Substitutions in a minibinder against a DUF4142 domain-containing protein

Target, a DUF4142 domain-containing protein from Hymenobacteraceae: MAGTMMYGTRSITEATFLTEAASSGMMEVQLGKLALDRSANSEVKKFAQMMVDHHTKANQELTTIASGMNLTLPTTLLEDHQKIVDKLSKLTGSEFDEKYMDEMETAHERDIALFEVVSNGAPTTSVRAFAIRTLPTLRIHEHHADKLDDKVD

Starting binder, 82 residues: SSSRTRRPFRKFIARLLAVYLEQLLAMMDPDDPHTREIIALLAKLKAGEPVPDEEIESVLSKNGGGDFFDLLRPVIAYAEDD

Co-folded model of the target and the binder:
């Protein structure tokens, strides 16, 4: 095993989590702002405002945690997240609402799955605590997205 | 819409693996004998090629990533929905 590997292996795992969470959170903020601009549905706009507010706060917490670990978070979206933003940016009307709510439900299912793993296994206390603390909010978001996805479909 | 948390996440898992492998490569000696193996796996993941779990586990275990694979194993075990 290379010496760099011994020192960095657990850090790489947590860096992966922080990178994914940061990019997903940035996407959710960007899509929330887009929905506030594009949607005429008051329930979608209320949900979108919640996405902007909560994920902006969560992203700030991620930045603090990463700084304490000497990790640099991405400032641009990962490719898959950028593709989602690009796709929704071309939509308007009810088609936008349908795809936005579907994507928000899916994104939060992925976030929950990842945060559950991290909450049980991350070795860094601040990383694990962040996942534990954030999971209830993510579950609320997913529940709202699921219900709204049914309504806008 | 579905509310189940165990939905197949194959594309999501491939993204997580790709992020991990890129960070791992950034810390590796370019002359490390395992560097080519990691580059090859990364290329398959980015291309969307199916990769057997055994190959992923083998590459990760050889390069100190066994803990990462074990943390994600509950999610990796999902089959794609029909």
């Amino acid at each position: 095993m290379a010496g760099t590997m011994m020192y960095g292996t657990r850090s790489i795992t947590e860096a992966t989590f922080l990178t994914e969470a940061a990019s997903s959170g940035m996407m959710e903020v960007q899509l929330g702002k887009l929905a506030l601009d594009r949607s005429a549905n008051s329930e979608v706009k209320k949900f979108a405002q919640m996405m902007v507010d909560h994920h902006t706060k969560a992203n700030q917490e991620l930045t603090t945690i990463a700084s304490g670990m000497n990790l640099t978070l991405p400032t641009t979206l990962l490719e898959d997240h950028q593709k989602i933003v690009d796709k929704l940016s071309k939509l308007t009307g009810s088609e936008f609402d349908e795809k936005y709510m579907d994507e928000m439900e899916t994104a939060h299912e992925r976030d929950i799955a990842l945060f559950e793993v991290v909450s049980n296994g991350a070795p860094t206390t601040s990383v694990r605590a962040f996942a534990i603390r954030t999971l209830p909010t993510l579950r609320i978001h997913e529940h709202h997205a699921d219900k709204l996805d049914d309504k806008v479909d | 819409s579905s509310s189940r948390t165990r939905r197949p996440f194959r594309k999501f898992i491939a993204r997580l693996l790709a992020v991990y492998l890129e960070q791992l490569l950034a810390m590796m000696d370019p002359d490390d004998p395992h560097t080519r193996e990691i580059i090859a796996l990364l290329a398959k993941l980015k291309a969307g090629e199916p990769v057997p779990d055994e190959e992923i586990e083998s590459v990760l275990s050889k390069n100190g990533g066994g803990d990462f694979f074990d943390l994600l194993r509950p999610v990796i075990a999902y089959a794609e929905d029909d």

The site is a mostly helical surface of the target, where Ile12, Leu114, Val117 and several threonines lie among the charged residues Arg10, Glu20, Asp80 and Arg110. The starting binder meets it mainly through helix 1, with further contacts from helix 4. All structures are predicted, and the binding outcomes are computed from them rather than measured.

1. Engineered into the starting binder, V19I is predicted to tighten binding to the target. Like the valine, Ile19 in helix 1 packs against target Thr16, Thr19 and Leu78, and binder Leu16 now also reaches target Thr16. The extra carbon probably fills this partly nonpolar patch more completely. The variant becomes the best design so far.

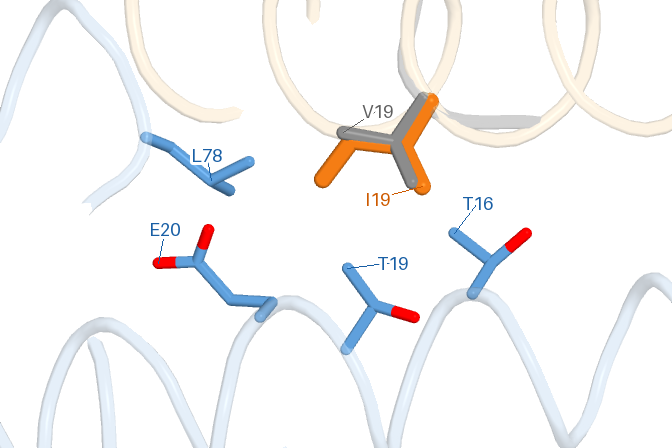
V19I beside target Thr16, Thr19, Glu20 and Leu78, with the old side chain gray, the new one orange and the target's residues blue. Only one of the repeated predictions is pictured each time, with dashes for its possible hydrogen bonds; the text counts only contacts that most of the models share.

2. With L16K introduced, predicted affinity falls sharply. Binder Leu16, in helix 1, lies against target Thr16 and Glu20, whereas the lysine variant has no reliable binding mode. Despite the nearby glutamate, the position seems to need nonpolar packing more than a positive charge. Leu16 stays.

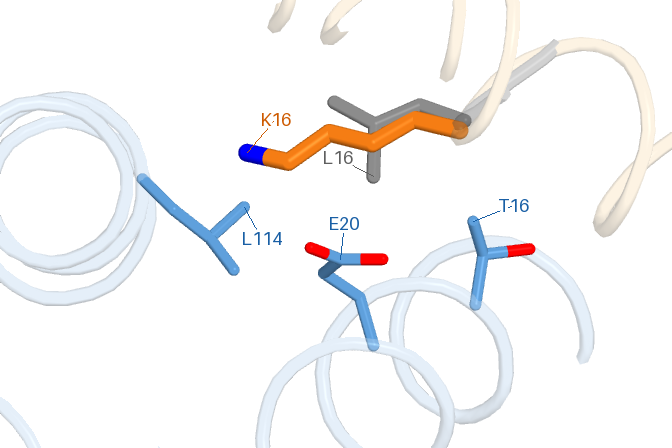
L16K laid onto the earlier design's pose, near target Thr16, Glu20 and Leu114.

3. F12R and G64H together are expected to lower affinity greatly. Binder Phe12, in helix 1, rests against target Glu20 and Arg110, while the loop residue Gly64 makes no lasting contact. The variant cannot be placed on the target with confidence. Exchanging a ring for a positive charge beside Arg110 is a plausible cause, but the histidine may contribute, and neither is kept.

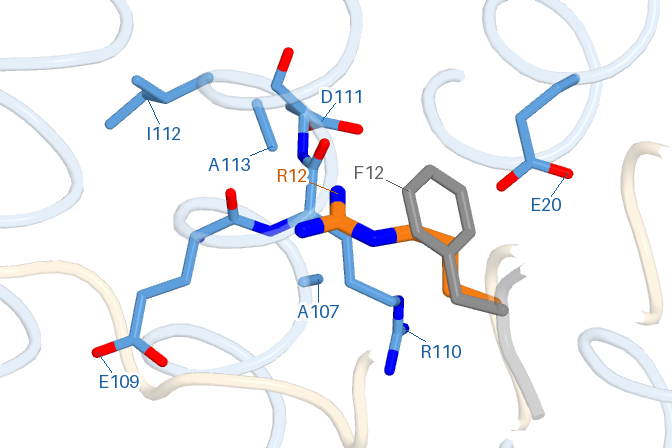
F12R laid onto the earlier design's pose, with target Glu20, Arg110 and Ala113 among the residues drawn.

4. Made in the best design so far, Y20F tightens predicted binding. Both rings pack from helix 1 against target Ile12 and Thr13, and binder Leu71 gains a contact with target Phe17. The tyrosine hydroxyl makes no evident hydrogen bond to the target, so removing it may spare the cost of burying a polar group. Phe20 is carried forward.

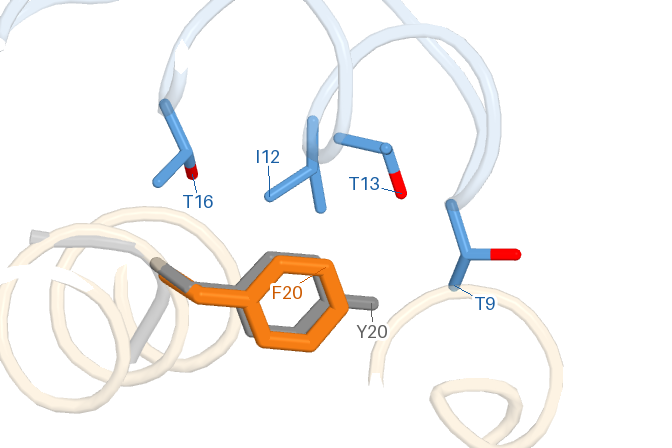
Y20F with target Thr9, Ile12, Thr13 and Thr16.

5. With S2A and R4A introduced, computed affinity holds about steady. At the start of helix 1, binder Ser2 only grazes target Asp146 and Arg4 has no persistent partner. Neither alanine engages the target, so there appears to be little to lose or gain. The pair is not adopted.

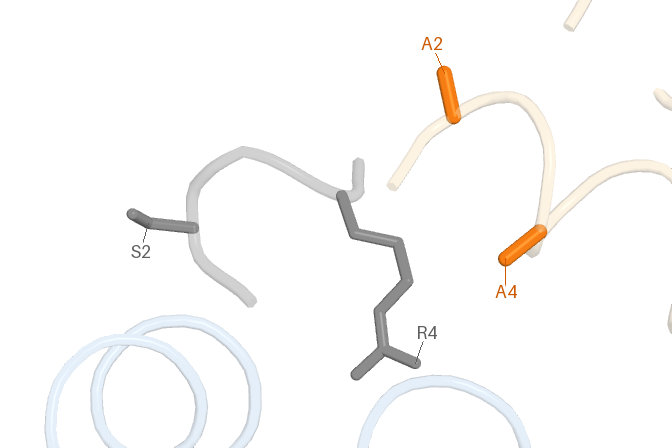
S2A and R4A, with the old binder laid onto the new pose and no target residue close enough to be drawn.

6. R15D is expected to reduce affinity severely. Binder Arg15, in helix 1, forms salt bridges with target Glu20 and Asp80, although it also lies near target Arg110. Aspartate loses both bridges and puts a negative charge beside Asp80. Binder Lys11 picks up a bridge to Asp80, but this evidently does not compensate. The acidic pair appears to call for a positive partner, and Arg15 is retained.

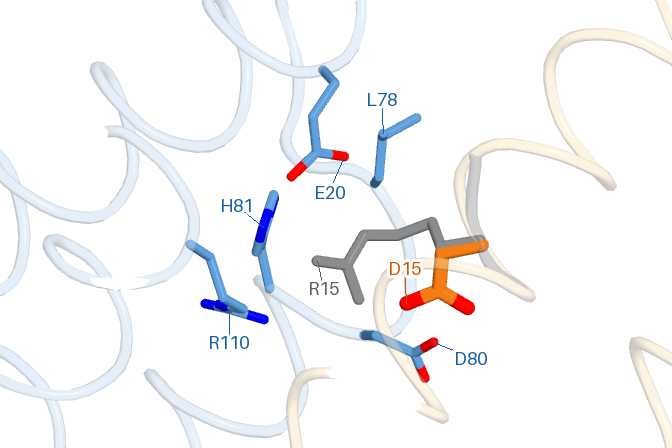
R15D among target Glu20, Leu78, Asp80, His81 and Arg110.

7. Placed in the best design so far, F9E is predicted to loosen binding. Binder Phe9, in helix 1, covers target Glu109, Arg110 and Ala113. Glutamate trades this packing for a salt bridge with Arg110. Binder Pro8 gains target Ala113, but binder Phe12 loses target Leu114 and binder Leu16 loses target Thr16. The ring's broad surface seems worth more than the charge pair, so Phe9 stays.

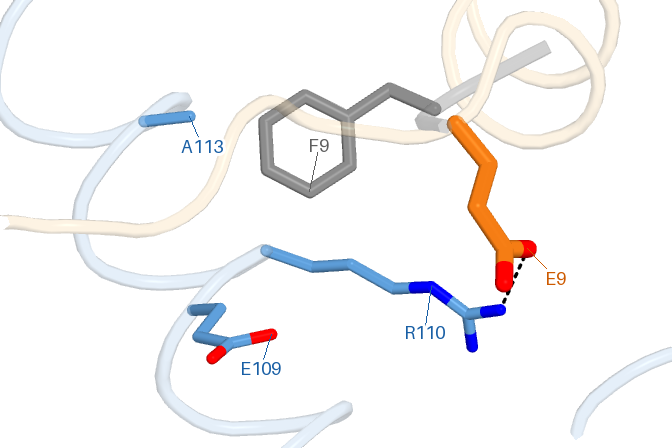
F9E facing target Glu109, Arg110 and Ala113.

8. With F9Y and E22D introduced, modelled affinity falls. Of the three target residues under binder Phe9, tyrosine keeps only Ala113, and binder Phe12 again loses target Leu114. Position 22, also in helix 1, has no stable contact with either acid. The contacts suggest that the added hydroxyl unseats the ring, although the substitutions are not separated. Both are dropped.

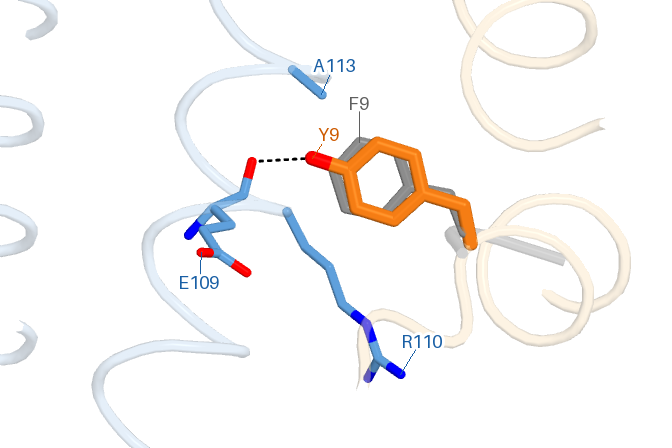
F9Y with target Glu109, Arg110 and Ala113.

9. F12E is expected to lower affinity drastically. Binder Phe12 sits against target Glu20, Arg110 and Leu114, and with glutamate there the prediction settles on no dependable pose. Charges of both signs have now been tried at this position, the arginine alongside another substitution, with the same result. This suggests a need for a large nonpolar group between the target's charged side chains, and Phe12 remains.

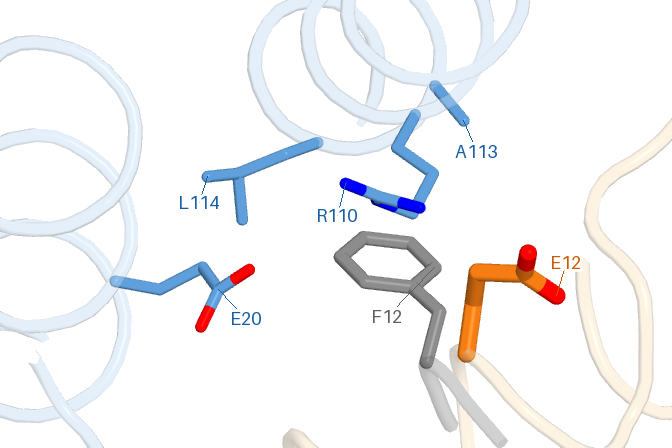
F12E laid onto the earlier design's pose, near target Glu20, Arg110, Ala113 and Leu114.

10. Engineered in together, F9I and M27A greatly weaken predicted binding. Binder Ile9 holds none of the phenylalanine's contacts. Further along helix 1, Met27 packs against target Gly8 and Ile12, whereas alanine only brushes Ile12. Binder Leu16, Gln23 and Phe68 also lose packing, while Gln23 gains a hydrogen bond to target Thr19 and Leu71 gains target Val117. Both substitutions remove contact surface, so this variant cannot apportion the loss, and it is set aside.

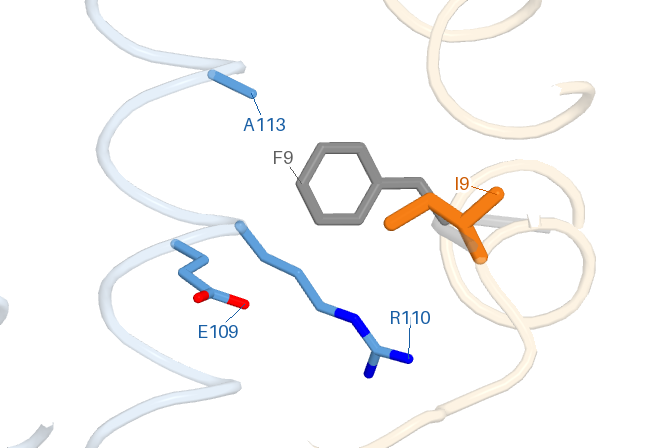
F9I, made here with M27A, near target Glu109, Arg110 and Ala113.

11. With K11R and Y78A introduced, predicted affinity rises. Binder Lys11, in helix 1, scarcely reaches target Asp80, whereas arginine forms a salt bridge with it, probably helped by its longer, broader charged end. Binder position 78, in helix 4, has no regular contact as either tyrosine or alanine. The bridge is the visible change, but the gain belongs to the pair, and both are carried forward.

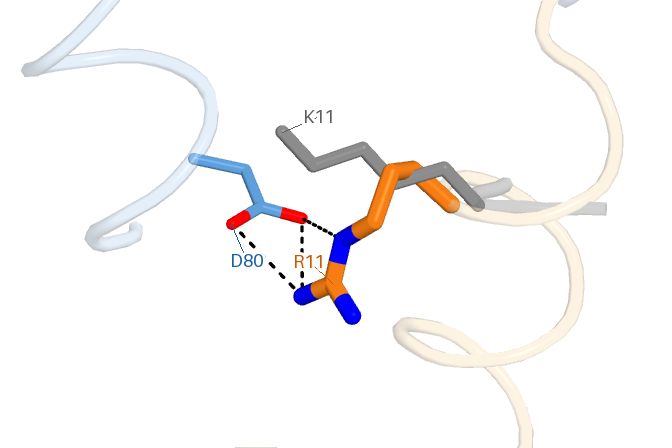
K11R beside target Asp80.

12. L16V is expected to lower affinity. Valine keeps the contact with target Glu20 but loses target Thr16. Binder Arg4, Ile19 and Phe20 pick up contacts with target Glu105, Glu20 and Thr16, respectively, while binder Gln23 loses target Ile12. Taken with the larger loss for lysine, this suggests that the position needs both the nonpolar character and the reach of leucine, which is kept.

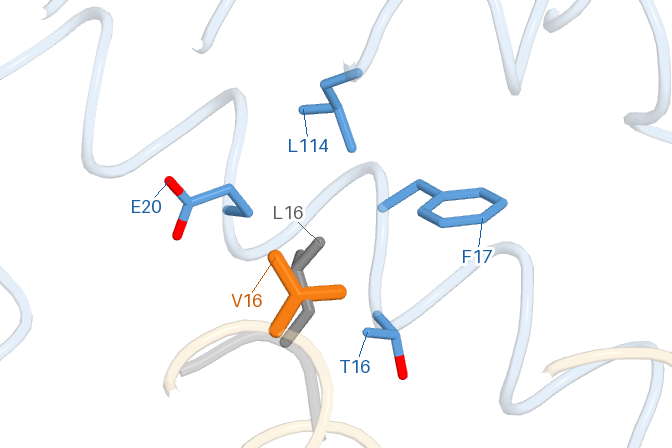
L16V with target Thr16, Phe17, Glu20 and Leu114.

13. Introduced into the best design so far, I19T is predicted to loosen binding markedly. The binder's threonine still touches target Thr16 but no longer target Thr19 or Leu78, and a new hydrogen bond from binder Gln23 to target Thr16 does not make up the difference. Isoleucine fares better than both valine and threonine, consistent with a patch that rewards nonpolar bulk. Ile19 stays.

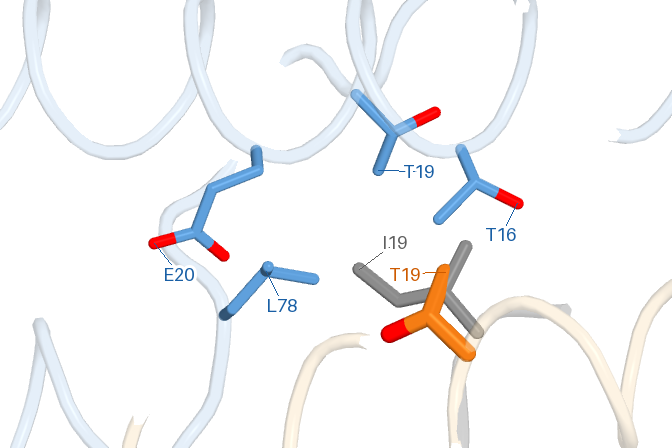
I19T with target Thr16, Thr19, Glu20 and Leu78.

14. With S1N introduced, computed affinity is essentially unchanged. Ser1, at the binder's N-terminus, touches target Asp149 and hydrogen-bonds to it through the backbone, whereas asparagine makes only glancing contacts with target Glu105 and Asp146. The terminus is probably mobile and contributes little. The substitution is not kept.

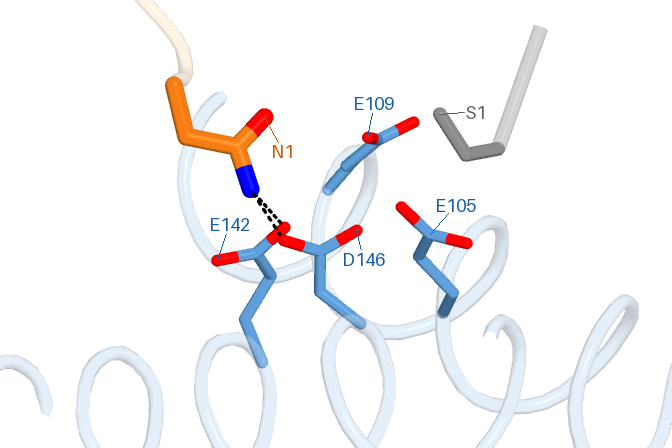
S1N, with the old binder laid onto the new pose, near target Glu105, Glu109, Glu142 and Asp146.

15. F9I alone is expected to lower affinity steeply. Isoleucine makes only a faint contact with target Arg110 in place of the ring's packing on Glu109, Arg110 and Ala113, and binder Leu71 loses target Gly121. F9I therefore needs no help from M27A to cause a large predicted loss. Nonpolar character alone seems insufficient, and the results with glutamate, tyrosine and isoleucine all point to a flat ring without a polar tip. Phe9 is retained.

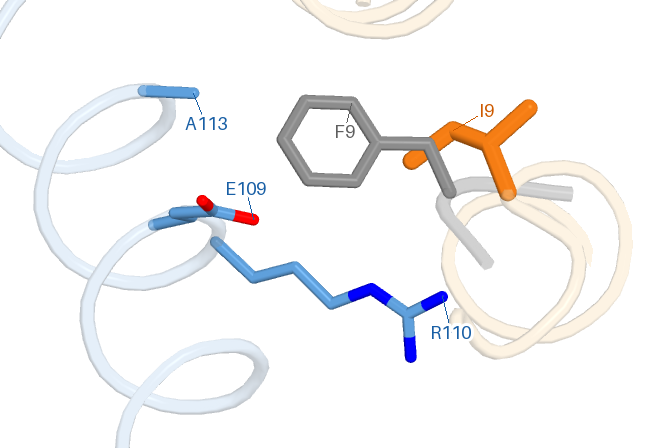
F9I on its own, near target Glu109, Arg110 and Ala113.

16. Engineered into the best design so far, P8D and P74Q are predicted to tighten binding. In helix 1, Pro8 touches target Thr106, whereas Asp8 packs against target Arg110 and forms a salt bridge with it, despite lying near target Glu103. In helix 4, Gln74 reaches target Val117, where the proline had no steady contact.

The binder also shifts on the target. Its Asp67 gains a bridge to target Arg10, and its Ile19 and Val75 gain packing on target Glu20 and Leu114, respectively. Binder Phe9, Gln23 and Leu71 lose target Arg110, Ile12 and Gly121 in the same order. Replacing prolines may also regularize both helices, but neither substitution can be credited alone. Both are kept.

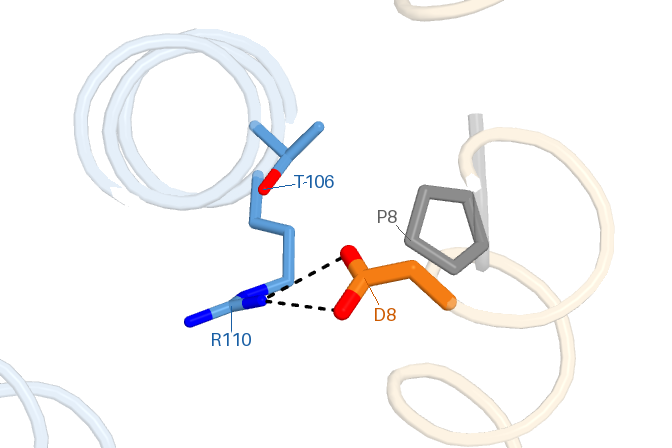
P8D with target Thr106 and Arg110.

This last variant is the best design overall, with a confidently modelled interface and far better predicted binding than the starting binder. It carries P8D, K11R, V19I, Y20F, P74Q and Y78A.

Final binder: SSSRTRRDFRRFIARLLAIFLEQLLAMMDPDDPHTREIIALLAKLKAGEPVPDEEIESVLSKNGGGDFFDLLRQVIAAAEDD

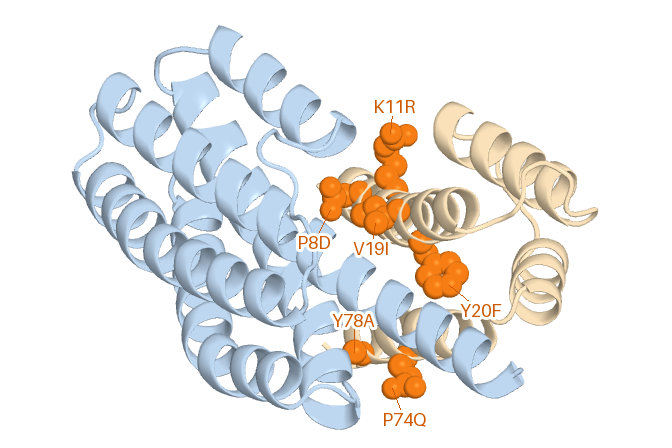
The whole final complex, with the target pale blue, the binder pale orange and the side chains that differ from the start as orange spheres.

For this target, the predictions favor a nonpolar stripe along binder helix 1. It consists of phenylalanine at position 9 against target Ala113, phenylalanine at 12 against target Glu20, Arg110 and Leu114, leucine at 16, isoleucine at 19 against target Thr16, Thr19 and Leu78, and phenylalanine at 20 against target Ile12 and Thr13. Helix 4 adds packing on target Thr13, Thr16, Ala113, Leu114 and Val117, though its residues are not tested singly.

Beside this stripe, the predictions favor complementary charges, most clearly binder Arg15 facing target Glu20 and Asp80. Binder Arg11 opposite target Asp80 and binder Asp8 opposite target Arg110 also fit, although each arrives with a second substitution. The changes tried at the N-terminus matter little. The predictions disfavor charged residues at binder positions 9, 12 and 16, an acid at 15, smaller side chains at 9, 16 or 19, and hydroxyl groups at 19, 20 and probably 9.